# A nanobody on the helix and strand of ADP-ribose pyrophosphatase

The surface this nanobody covered on a Thermotogota ADP-ribose pyrophosphatase was a short helix flanked by a glutamate-rich loop and a stretch of strand. It mixed exposed hydrophobic side chains with charged ones. Every structure and binding effect described here was computed, and none was measured.

Target sequence: MEVQEPKAEKSIQCKEIFTGNIIKVEKHRVKLIDGSESHREVVRHQGAVAVVPVFGDKIILVKQFRFPVNQFLLEIPAGKLEEGEEPELCAVRELKEETGYKAMKLTKLSEMYTSPGFSDEKIHIFLAEVIPDGEPEPDSGEFIEKIELSFQDIVKEILSGKILDGKTIAGVLMAEKHLNI

Starting nanobody: EVQLVESGGGLVRAGGSLRLSCAASLRTLDSDIILVGWFRQDPGKEREFVAAIFWDMDIASYPDSVKGRFTISKDNARNAVYLQMNNLKPEDTAVYYCAVSDSYGNKVSAYGYWGQGTQVTVSS

Predicted starting complex, target first:
Amino acid sequence: MEVQEPKAEKSIQCKEIFTGNIIKVEKHRVKLIDGSESHREVVRHQGAVAVVPVFGDKIILVKQFRFPVNQFLLEIPAGKLEEGEEPELCAVRELKEETGYKAMKLTKLSEMYTSPGFSDEKIHIFLAEVIPDGEPEPDSGEFIEKIELSFQDIVKEILSGKILDGKTIAGVLMAEKHLNI
Amino acid sequence: EVQLVESGGGLVRAGGSLRLSCAASLRTLDSDIILVGWFRQDPGKEREFVAAIFWDMDIASYPDSVKGRFTISKDNARNAVYLQMNNLKPEDTAVYYCAVSDSYGNKVSAYGYWGQGTQVTVSS
């Protein structure tokens, strides 16, 4: 079946500018919808998962220093997908590693692009019912503080502008709606 | 040590269904098994992830190529894992392997114990 697609920009040429451990940066020469040419700077990323972990009336959060913004941020647990890794398996693994909690039930809430103006980074967002299961096992170089807040308290922090992490804002609010709180 | 035996493979027409079974025939050593999964392999190619389920919880994962068509399930009391395959396509033709892991992940390298495999052939 042939579907007529909306007009899209088409890459004519791609130049790889930087390849790092986490991101790859490309510069594309593109043909615009009016036939003219332009350039697009693109950051390639493998993607990530994020989990809203609920234990009773609490959400399990993490606090860590985020070097690019030079701040400690309060966030839902999250981790990068490894090549070929399925999001559900990654979500369970990262939750255990960062918080020591075990997922008993996992529900997909959404997928989101974080900055589609220049990056293809996509985050898979899950809601998890969790129980304690020992101690966190962070990767080398990760320094993570576990914080537990009531659902109502974290929503207040979001609405007052104190939570600056986009996946946390989106995930917590979607979880609230999903749970009818 | 775990010994795994697959069964239920065979020849089926496109659009048909098969149910694969995997049974542990030796005593499971302990409760450290984390994942039980299914992989498949065409001759001369690497094994491809098909499905996994956590042994002690009802969380499963599938690649896009089979999502919605295949369902993994388990029976802890019988030390068994199943793969229900619906709406089969010729490209699903492969040898299917059952595997267990004491770690997280869907990579072949994460799985330490494998069955001998069962052939699934889907004719057009």
């Amino acid at each position: 079946m042939e579907v007529q697609e909306p007009k899209a920009e088409k890459s004519i040429q791609c130049k790889e500018i930087f390849t790092g451990n986490i991101i790859k940066v490309e510069k594309h020469r593109v043909k615009l919808i009016d036939g003219s040419e332009s350039h697009r700077e693109v950051v390639r990323h493998q993607g990530a998962v994020a989990v809203v972990p609920v234990f009773g009336d609490k959400i399990i959060l993490v606090k860590q220093f985020r070097f690019p913004v030079n701040q400690f941020l309060l966030e839902i647990p999250a981790g990068k997908l490894e090549e070929g890794e399925e999001p559900e398996l990654c979500a369970v693994r990262e939750l255990k590693e960062e918080t020591g909690y075990k997922a008993m039930k996992l529900t997909k809430l959404s997928e989101m692009y974080t900055s589609p103006g220049f990056s293809d980074e996509k985050i898979h967002i899950f809601l998890a019912e969790v129980i304690p299961d020992g101690e966190p096992e962070p990767d080398s170089g990760e320094f993570i503080e576990k914080i537990e807040l009531s659902f109502q308290d974290i929503v207040k922090e979001i609405l007052s502008g104190k939570i600056l992490d986009g996946k946390t804002i989106a995930g917590v609010l979607m979880a609230e709606k999903h749970l009818n709180i | 040590e775990v010994q795994l035996v697959e069964s239920g493979g065979g020849l089926v027409r496109a659009g048909g269904s098969l149910r694969l079974s995997c049974a542990a025939s030796l005593r499971t050593l302990d409760s450290d098994i984390i994942l039980v999964g299914w992989f498949r392999q065409d001759p001369g190619k690497e094994r491809e992830f098909v499905a996994a389920i956590f042994w002690d919880m009802d969380i499963a994962s599938y690649p896009d190529s089979v999502k919605g068509r295949f369902t993994i399930s388990k029976d802890n009391a019988r030390n068994a894992v199943y793969l229900q395959m619906n709406n089969l396509k010729p490209e699903d033709t492969a040898v299917y392997y059952c595997a267990v892991s004491d770690s997280y992940g869907n990579k072949v390298s994460a799985y330490g114990y494998w069955g001998q495999g069962t052939q699934v052939t889907v004719s057009s």

Numbering runs sequentially along each chain, without an antibody scheme. In the starting model, the binder's Leu35 (CDR1), Phe54 and Ile59 (CDR2) and Tyr104 (CDR3) gathered around Leu89 and Val92 of the target helix. The binder's Ser61 hydrogen-bonded to target Glu88, and its Asp56 formed a salt bridge with Lys102 on the target strand. Each step applied substitutions to the running best, initially this starting design.

## CDR3 and the acidic loop

Step 1, Val36→Ile/Phe54→Leu/Asn106→Thr, was predicted to destabilize the complex. Binder Val36 had no steady contact, but Phe54 had covered target Leu89 and Val92, and Asn106 had hydrogen-bonded to the backbone of target Gly84. Threonine's shorter reach may not have suited that bond, though the variant gave no reliable pose to check.

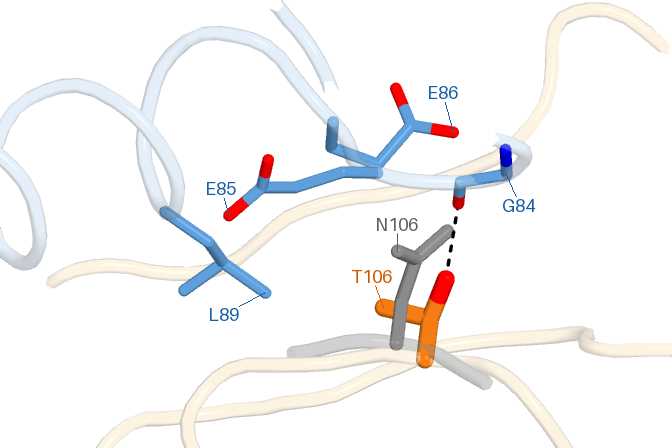
Asn106→Thr beside target Gly84, Glu85, Glu86 and Leu89, with the old side chain gray, the new one orange and target residues blue. Dashes in these pictures mark polar contacts in a single prediction; a bond that most other predictions lack is treated as absent in the text.

Step 2, Asp58→Glu/Gly105→Tyr, left predicted stability about the same, and the starting design stayed. Where glycine had grazed target Leu89, the tyrosine lay against target Glu82 and Arg93 and hydrogen-bonded to the arginine. Binder Glu58 just brushed target Met104. Losses may have offset these gains: binder Leu35 eased off target Leu89, and Asn106 let go of target Gly84 and Glu85.

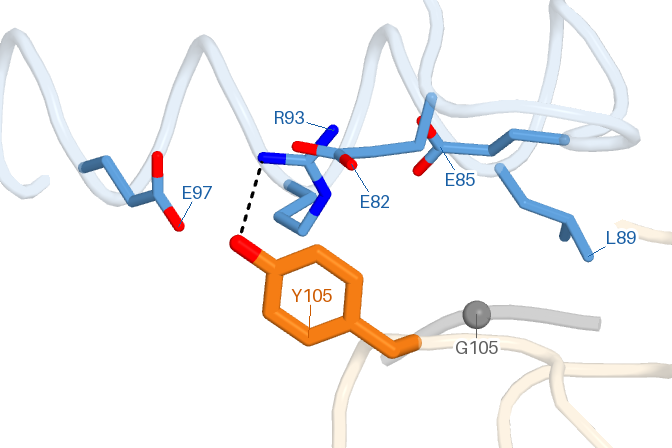
Gly105→Tyr among target Glu82, Glu85, Leu89, Arg93 and Glu97.

In step 3, Met57→Tyr/Asn106→Lys was predicted to destabilize the complex greatly. The binder's methionine had rested on target Lys102, and its asparagine beside the acidic loop. Lysine might seem a natural partner for those glutamates, but no dependable pose emerged, and either larger side chain could have fitted poorly.

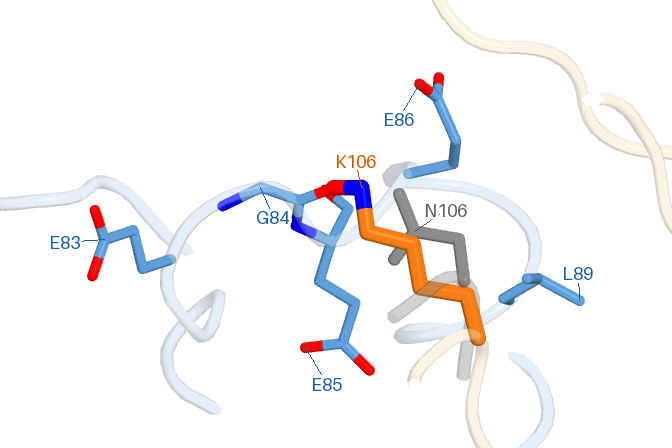
Asn106→Lys near target Glu83, Gly84, Glu85, Glu86 and Leu89.

Step 4, Tyr104→His/Asn106→Arg, also brought a large predicted destabilization. It shrank the ring that had covered target Val92 and Arg93 and again put a long positive side chain by the loop. The binding geometry was uncertain, so the two effects could not be separated.

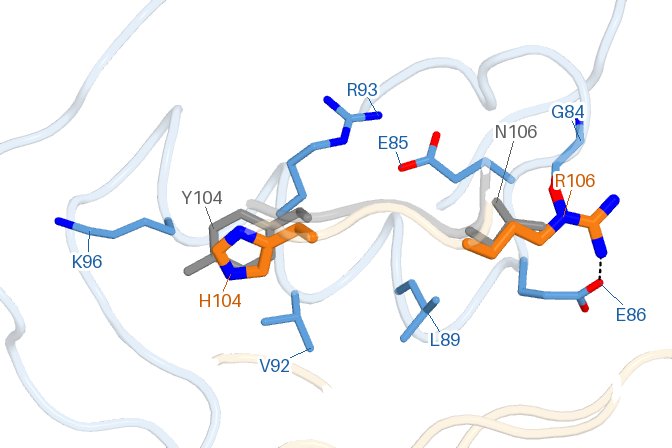
Asn106→Arg and Tyr104→His with target Gly84, Glu85, Glu86, Leu89, Val92, Arg93 and Lys96.

## CDR2 and CDR3 on either side of the helix

Step 5, Asp30→Thr/Met57→Ala/Gly105→Tyr, was predicted to stabilize the complex and became the running best. Binder Ala57 sat against target Met104, whereas the methionine had leaned on target Lys102. Tyr105 packed as in step 2, with hydrogen bonds to target Arg93 and now Glu97, while binder Tyr104 reached target Lys96. Position 30 made no steady contact in either form.

The binder's Leu35 and Asn106 gave up the same contacts as in step 2. Since the tyrosine had brought no net gain there, its new companions probably mattered, though none was tested alone.

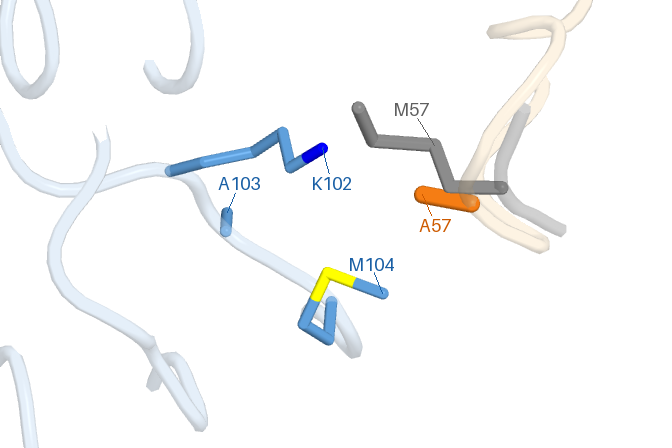
Met57→Ala beside target Lys102, Ala103 and Met104.

With step 6, Ser61→Lys/Tyr105→Arg/Asn106→Ile, the complex was predicted to be much less stable. Binder Ser61 had nestled among target Glu86, Glu88 and Leu89, where lysine may have lacked room. Arginine at 105 would also have faced the like charge of target Arg93, while Asn106 had only been resting on target Leu89. No trustworthy pose confirmed these ideas.

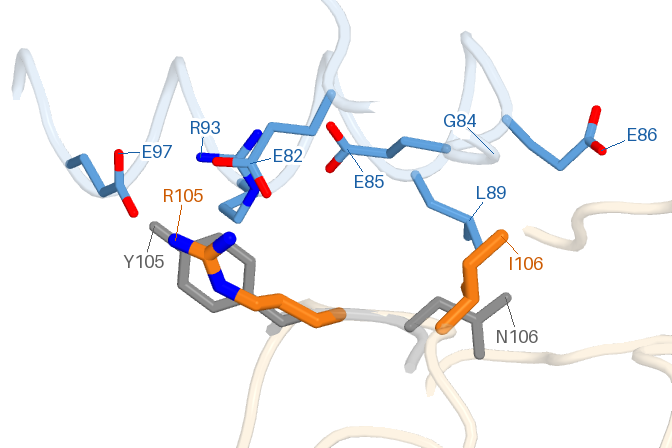
Tyr105→Arg and Asn106→Ile, laid onto the earlier design's pose, near target Glu82, Glu86, Leu89, Arg93 and Glu97.

Step 7, Ile59→Phe/Ser61→Lys, was predicted to destabilize the complex severely. Binder Ile59 had bridged target Val92 and the strand from Ala103 to Leu106. A rigid phenyl ring may not have fitted between helix and strand, and the lysine again displaced the serine that bonded to target Glu88. The variant could not be placed with confidence.

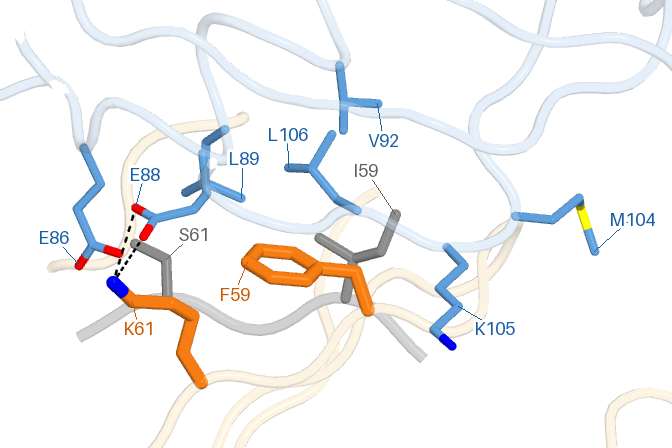
Ile59→Phe and Ser61→Lys against target Glu86, Glu88, Leu89, Val92, Met104, Lys105 and Leu106.

A large predicted destabilization followed step 8, Leu35→Pro/Phe54→Trp/Tyr105→Arg. Binder Leu35 had only skimmed target Leu89, but proline could have distorted the binder's backbone. Tryptophan added bulk over target Leu89 and Val92, and arginine removed the ring beside target Arg93. Without a credible pose, all three remained suspects.

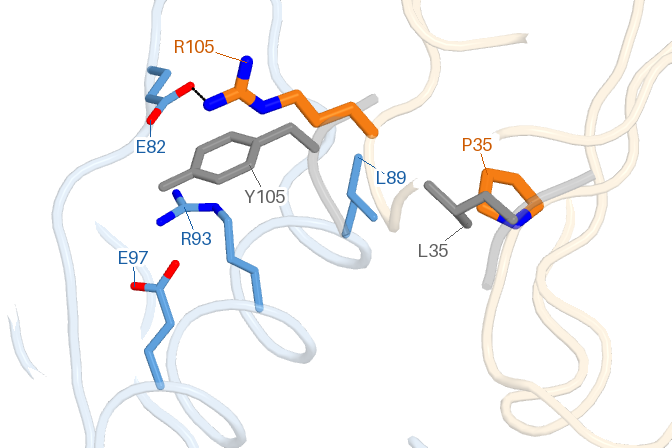
Tyr105→Arg and Leu35→Pro with target Glu82, Leu89, Arg93 and Glu97.

## The helix face around Leu89 and Val92

Step 9, Phe54→Val/Tyr105→Asn/Asn106→Met, was predicted to destabilize the complex. Binder Val54 lost target Val92 and scarcely reached Leu89, and Asn105 kept none of the tyrosine's contacts, suggesting that both were too short. The binder's Tyr104 also left target Lys96, and its Lys107 lost a salt bridge to target Glu82. Met106 and Leu35 did pack against target Leu89, apparently without making up the difference.

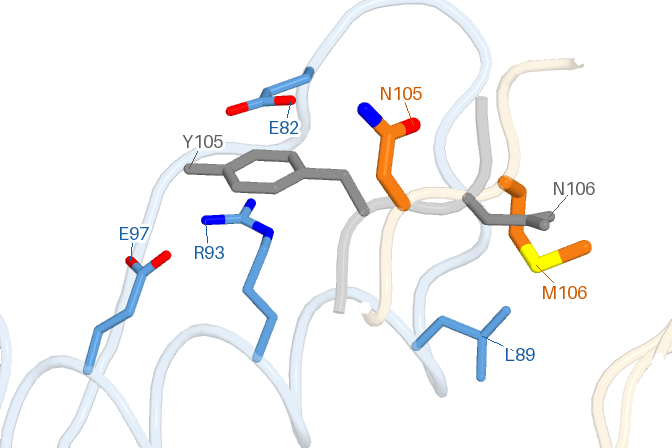
Tyr105→Asn and Asn106→Met near target Glu82, Leu89, Arg93 and Glu97.

Step 10, Tyr104→Arg/Asn106→Pro, lowered the predicted stability of the complex. The arginine formed a salt bridge with target Glu137 but abandoned the tyrosine's footing on target Val92, Arg93 and Lys96. Pro106 still touched target Leu89, while neighboring Tyr105 lost its hydrogen bonds. An ion pair off to the side seemed a poor trade for that grip on the helix.

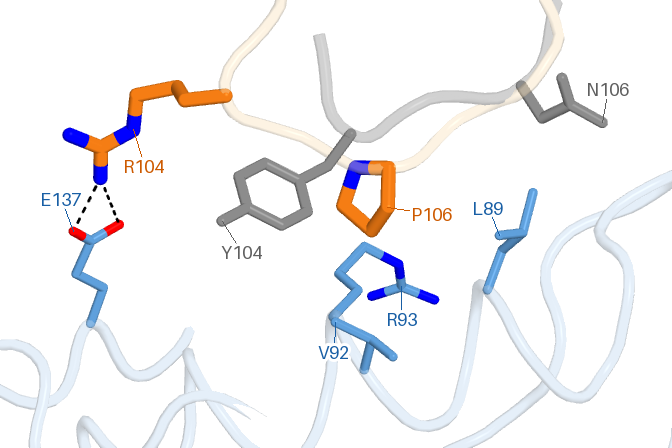
Tyr104→Arg and Asn106→Pro, with the old binder laid onto the new pose, near target Leu89, Val92, Arg93 and Glu137.

In step 11, Phe54→Leu/Asn106→Val was predicted to stabilize the complex, and both substitutions were carried forward. Leu54 kept the contact with target Val92, Val106 moved from target Leu89 to Glu86, and binder Leu35 settled back onto Leu89. The binder's Ser61 and Tyr105 gained hydrogen bonds to target Glu86 and Glu82, respectively. Its contacts with target Lys96 and Glu97 disappeared, as did the Lys107 salt bridge.

Compact hydrophobic side chains may have let the binder seat better against the acidic loop. Leu54 had also appeared in the unfavorable step 1, so its value probably depended on the surrounding residues.

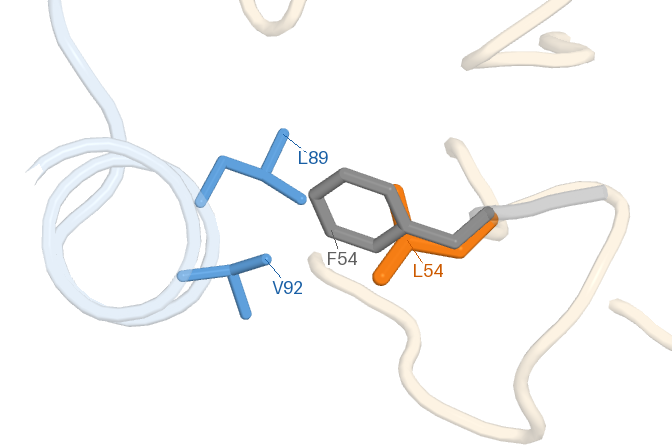
Phe54→Leu beside target Leu89 and Val92.

Step 12, Leu54→Gln/Tyr104→Leu/Tyr105→Leu, was predicted to destabilize the complex sharply. The nanobody adopted a different pose, with Gln54 just reaching target Ile131, Leu104 against target Met104, Glu129 and Ile131, and Leu105 against target Glu129 and Leu179. Removing both rings and making position 54 polar plausibly left too little to hold it on the helix.

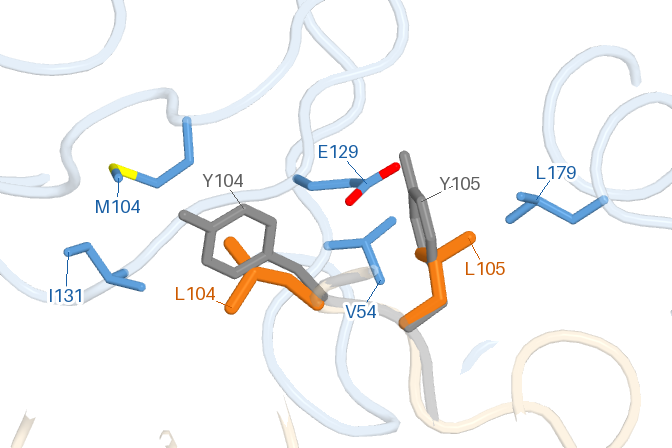
Tyr105→Leu and Tyr104→Leu, with the old binder laid onto the new pose, near target Val54, Met104, Glu129, Ile131 and Leu179.

## The strand edge and the rim of the site

For step 13, Asp58→Glu/Ala60→Ser/Ser101→Gly, the prediction was a more stable complex, making this the running best. Binder position 58 went from a glancing contact with target Met104 to a hydrogen bond between their backbones. Ser60 grazed target Glu88 as alanine had, position 101 stayed clear of the target, and binder Asp56 lost its salt bridge to target Lys102.

The backbone bond may explain the gain, but it did not involve the glutamate's carboxylate. The same substitution had made no such bond in step 2, so glutamate alone did not guarantee it.

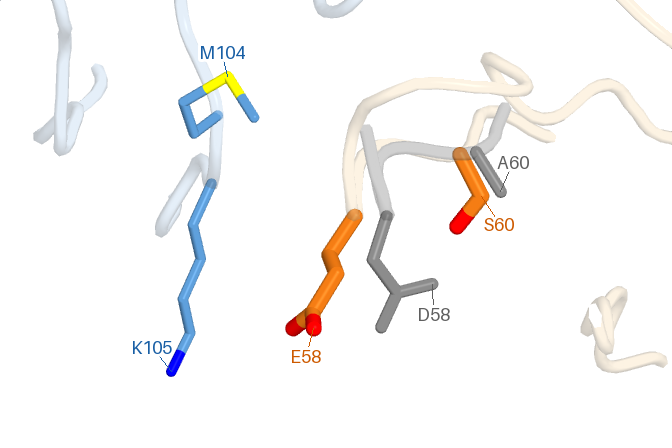
Asp58→Glu and Ala60→Ser beside target Met104 and Lys105.

Step 14, Ser60→Ile/Tyr104→His, was predicted to destabilize the complex heavily. Ile60 still only skimmed target Glu88, and His104 touched target Leu89 as well as Val92 and Arg93. Elsewhere, binder Ile59 lost its packing on target Met104, and Tyr105 its packing on target Arg93. These modest shifts did not fully explain so large a drop.

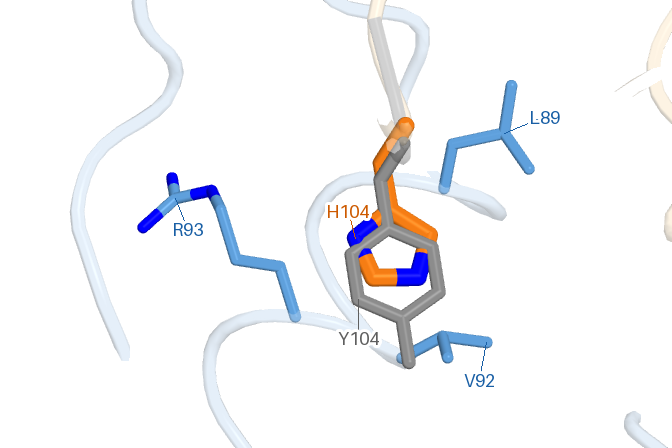
Tyr104→His against target Leu89, Val92 and Arg93.

Step 15, Ser60→Leu/Tyr104→Arg/Tyr105→Phe, likewise left the complex far less stable in the prediction. Phenylalanine lacks the hydroxyl that probably supplied Tyr105's hydrogen bonds to target Glu82 and Arg93. Arginine again replaced the ring over target Val92, and leucine put hydrophobic bulk near target Glu88. No well-defined pose showed which mattered most.

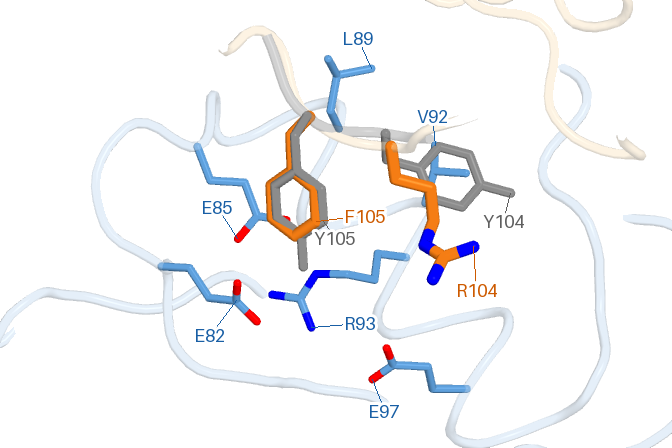
Tyr105→Phe and Tyr104→Arg among target Glu82, Glu85, Leu89, Val92, Arg93 and Glu97.

In step 16, Leu35→Val/Ser60→Asn/Tyr104→Trp was predicted to destabilize the complex strongly. Valine may have fallen short of target Leu89, asparagine enlarged the residue next to target Glu88, and tryptophan may have overfilled the spot on target Val92 and Arg93. The pose was too uncertain to tell.

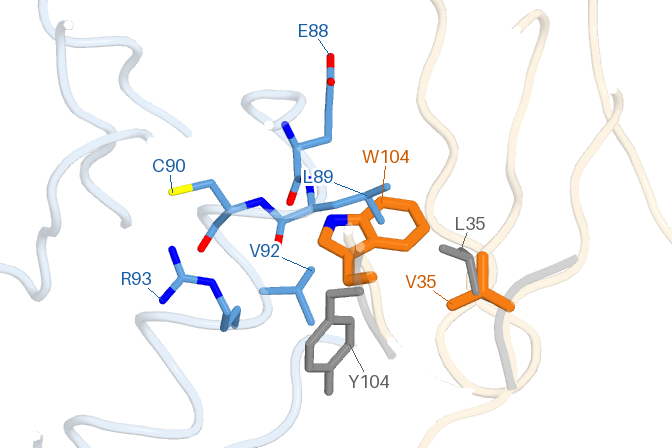
Tyr104→Trp and Leu35→Val, laid onto the earlier design's pose, near target Glu88, Leu89, Cys90, Val92 and Arg93.

Step 17, Ala52→Lys/Ala57→Ile/Tyr105→Lys, produced a steep predicted destabilization. The binder's alanines had sat near target Leu89 and against target Met104, respectively, and larger side chains may have crowded both places. Lysine at 105 could in principle pair with target Glu82, but offered no ring for Arg93. The modelled placement was again unreliable.

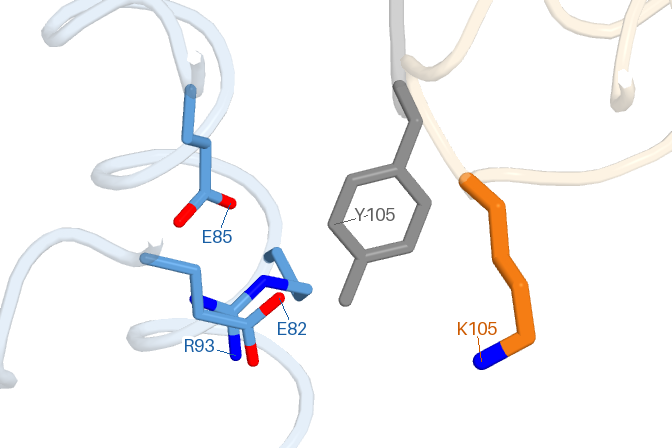
Tyr105→Lys, laid onto the earlier design's pose, beside target Glu82, Glu85 and Arg93.

## What this surface wants

The best design overall came from step 13 and carried Asp30→Thr/Phe54→Leu/Met57→Ala/Asp58→Glu/Ala60→Ser/Ser101→Gly/Gly105→Tyr/Asn106→Val. It was predicted to form a far more stable complex than the starting nanobody, with a confidently modelled interface.

Final nanobody: EVQLVESGGGLVRAGGSLRLSCAASLRTLTSDIILVGWFRQDPGKEREFVAAILWDAEISSYPDSVKGRFTISKDNARNAVYLQMNNLKPEDTAVYYCAVGDSYYVKVSAYGYWGQGTQVTVSS

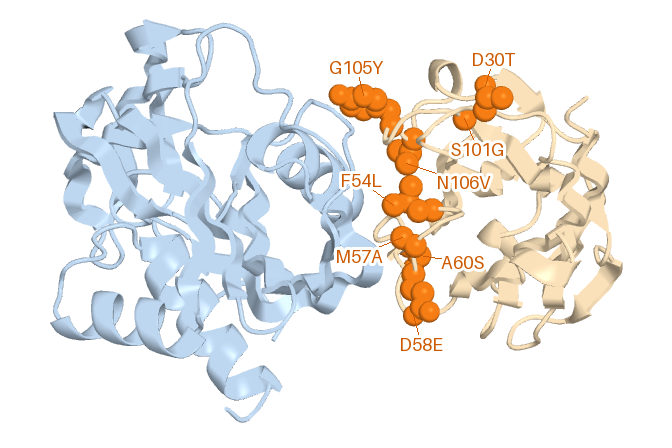
The whole final complex, with the target pale blue, the binder pale orange and side chains that differ from the start as orange spheres.

Because substitutions always came in groups, the preferences at individual positions are inferences. The predictions favor medium-sized hydrophobic cover for target Leu89 and Val92, supplied by binder Leu35, Leu54 and Ile59, with Ile59 also spanning the target strand. Along that strand, they favor a small binder Ala57 and a backbone hydrogen bond from position 58 to target Met104.

They also favor tyrosines at binder positions 104 and 105, the first lying over target Val92 and Arg93 and the second hydrogen-bonding to target Glu82 and Arg93. Near target Glu86 and Glu88, they favor a hydrogen-bonding Ser61 and a small residue at 60, with binder Val106 and framework Phe49 resting on Glu86.

The changes to avoid, by these predictions, are replacing either tyrosine, enlarging binder positions 59 to 61, and adding lysine or arginine simply because the target is acidic. Every variant that introduced either residue was predicted to be less stable, suggesting that this surface rewards close packing and well-placed hydrogen bonds more than added charge.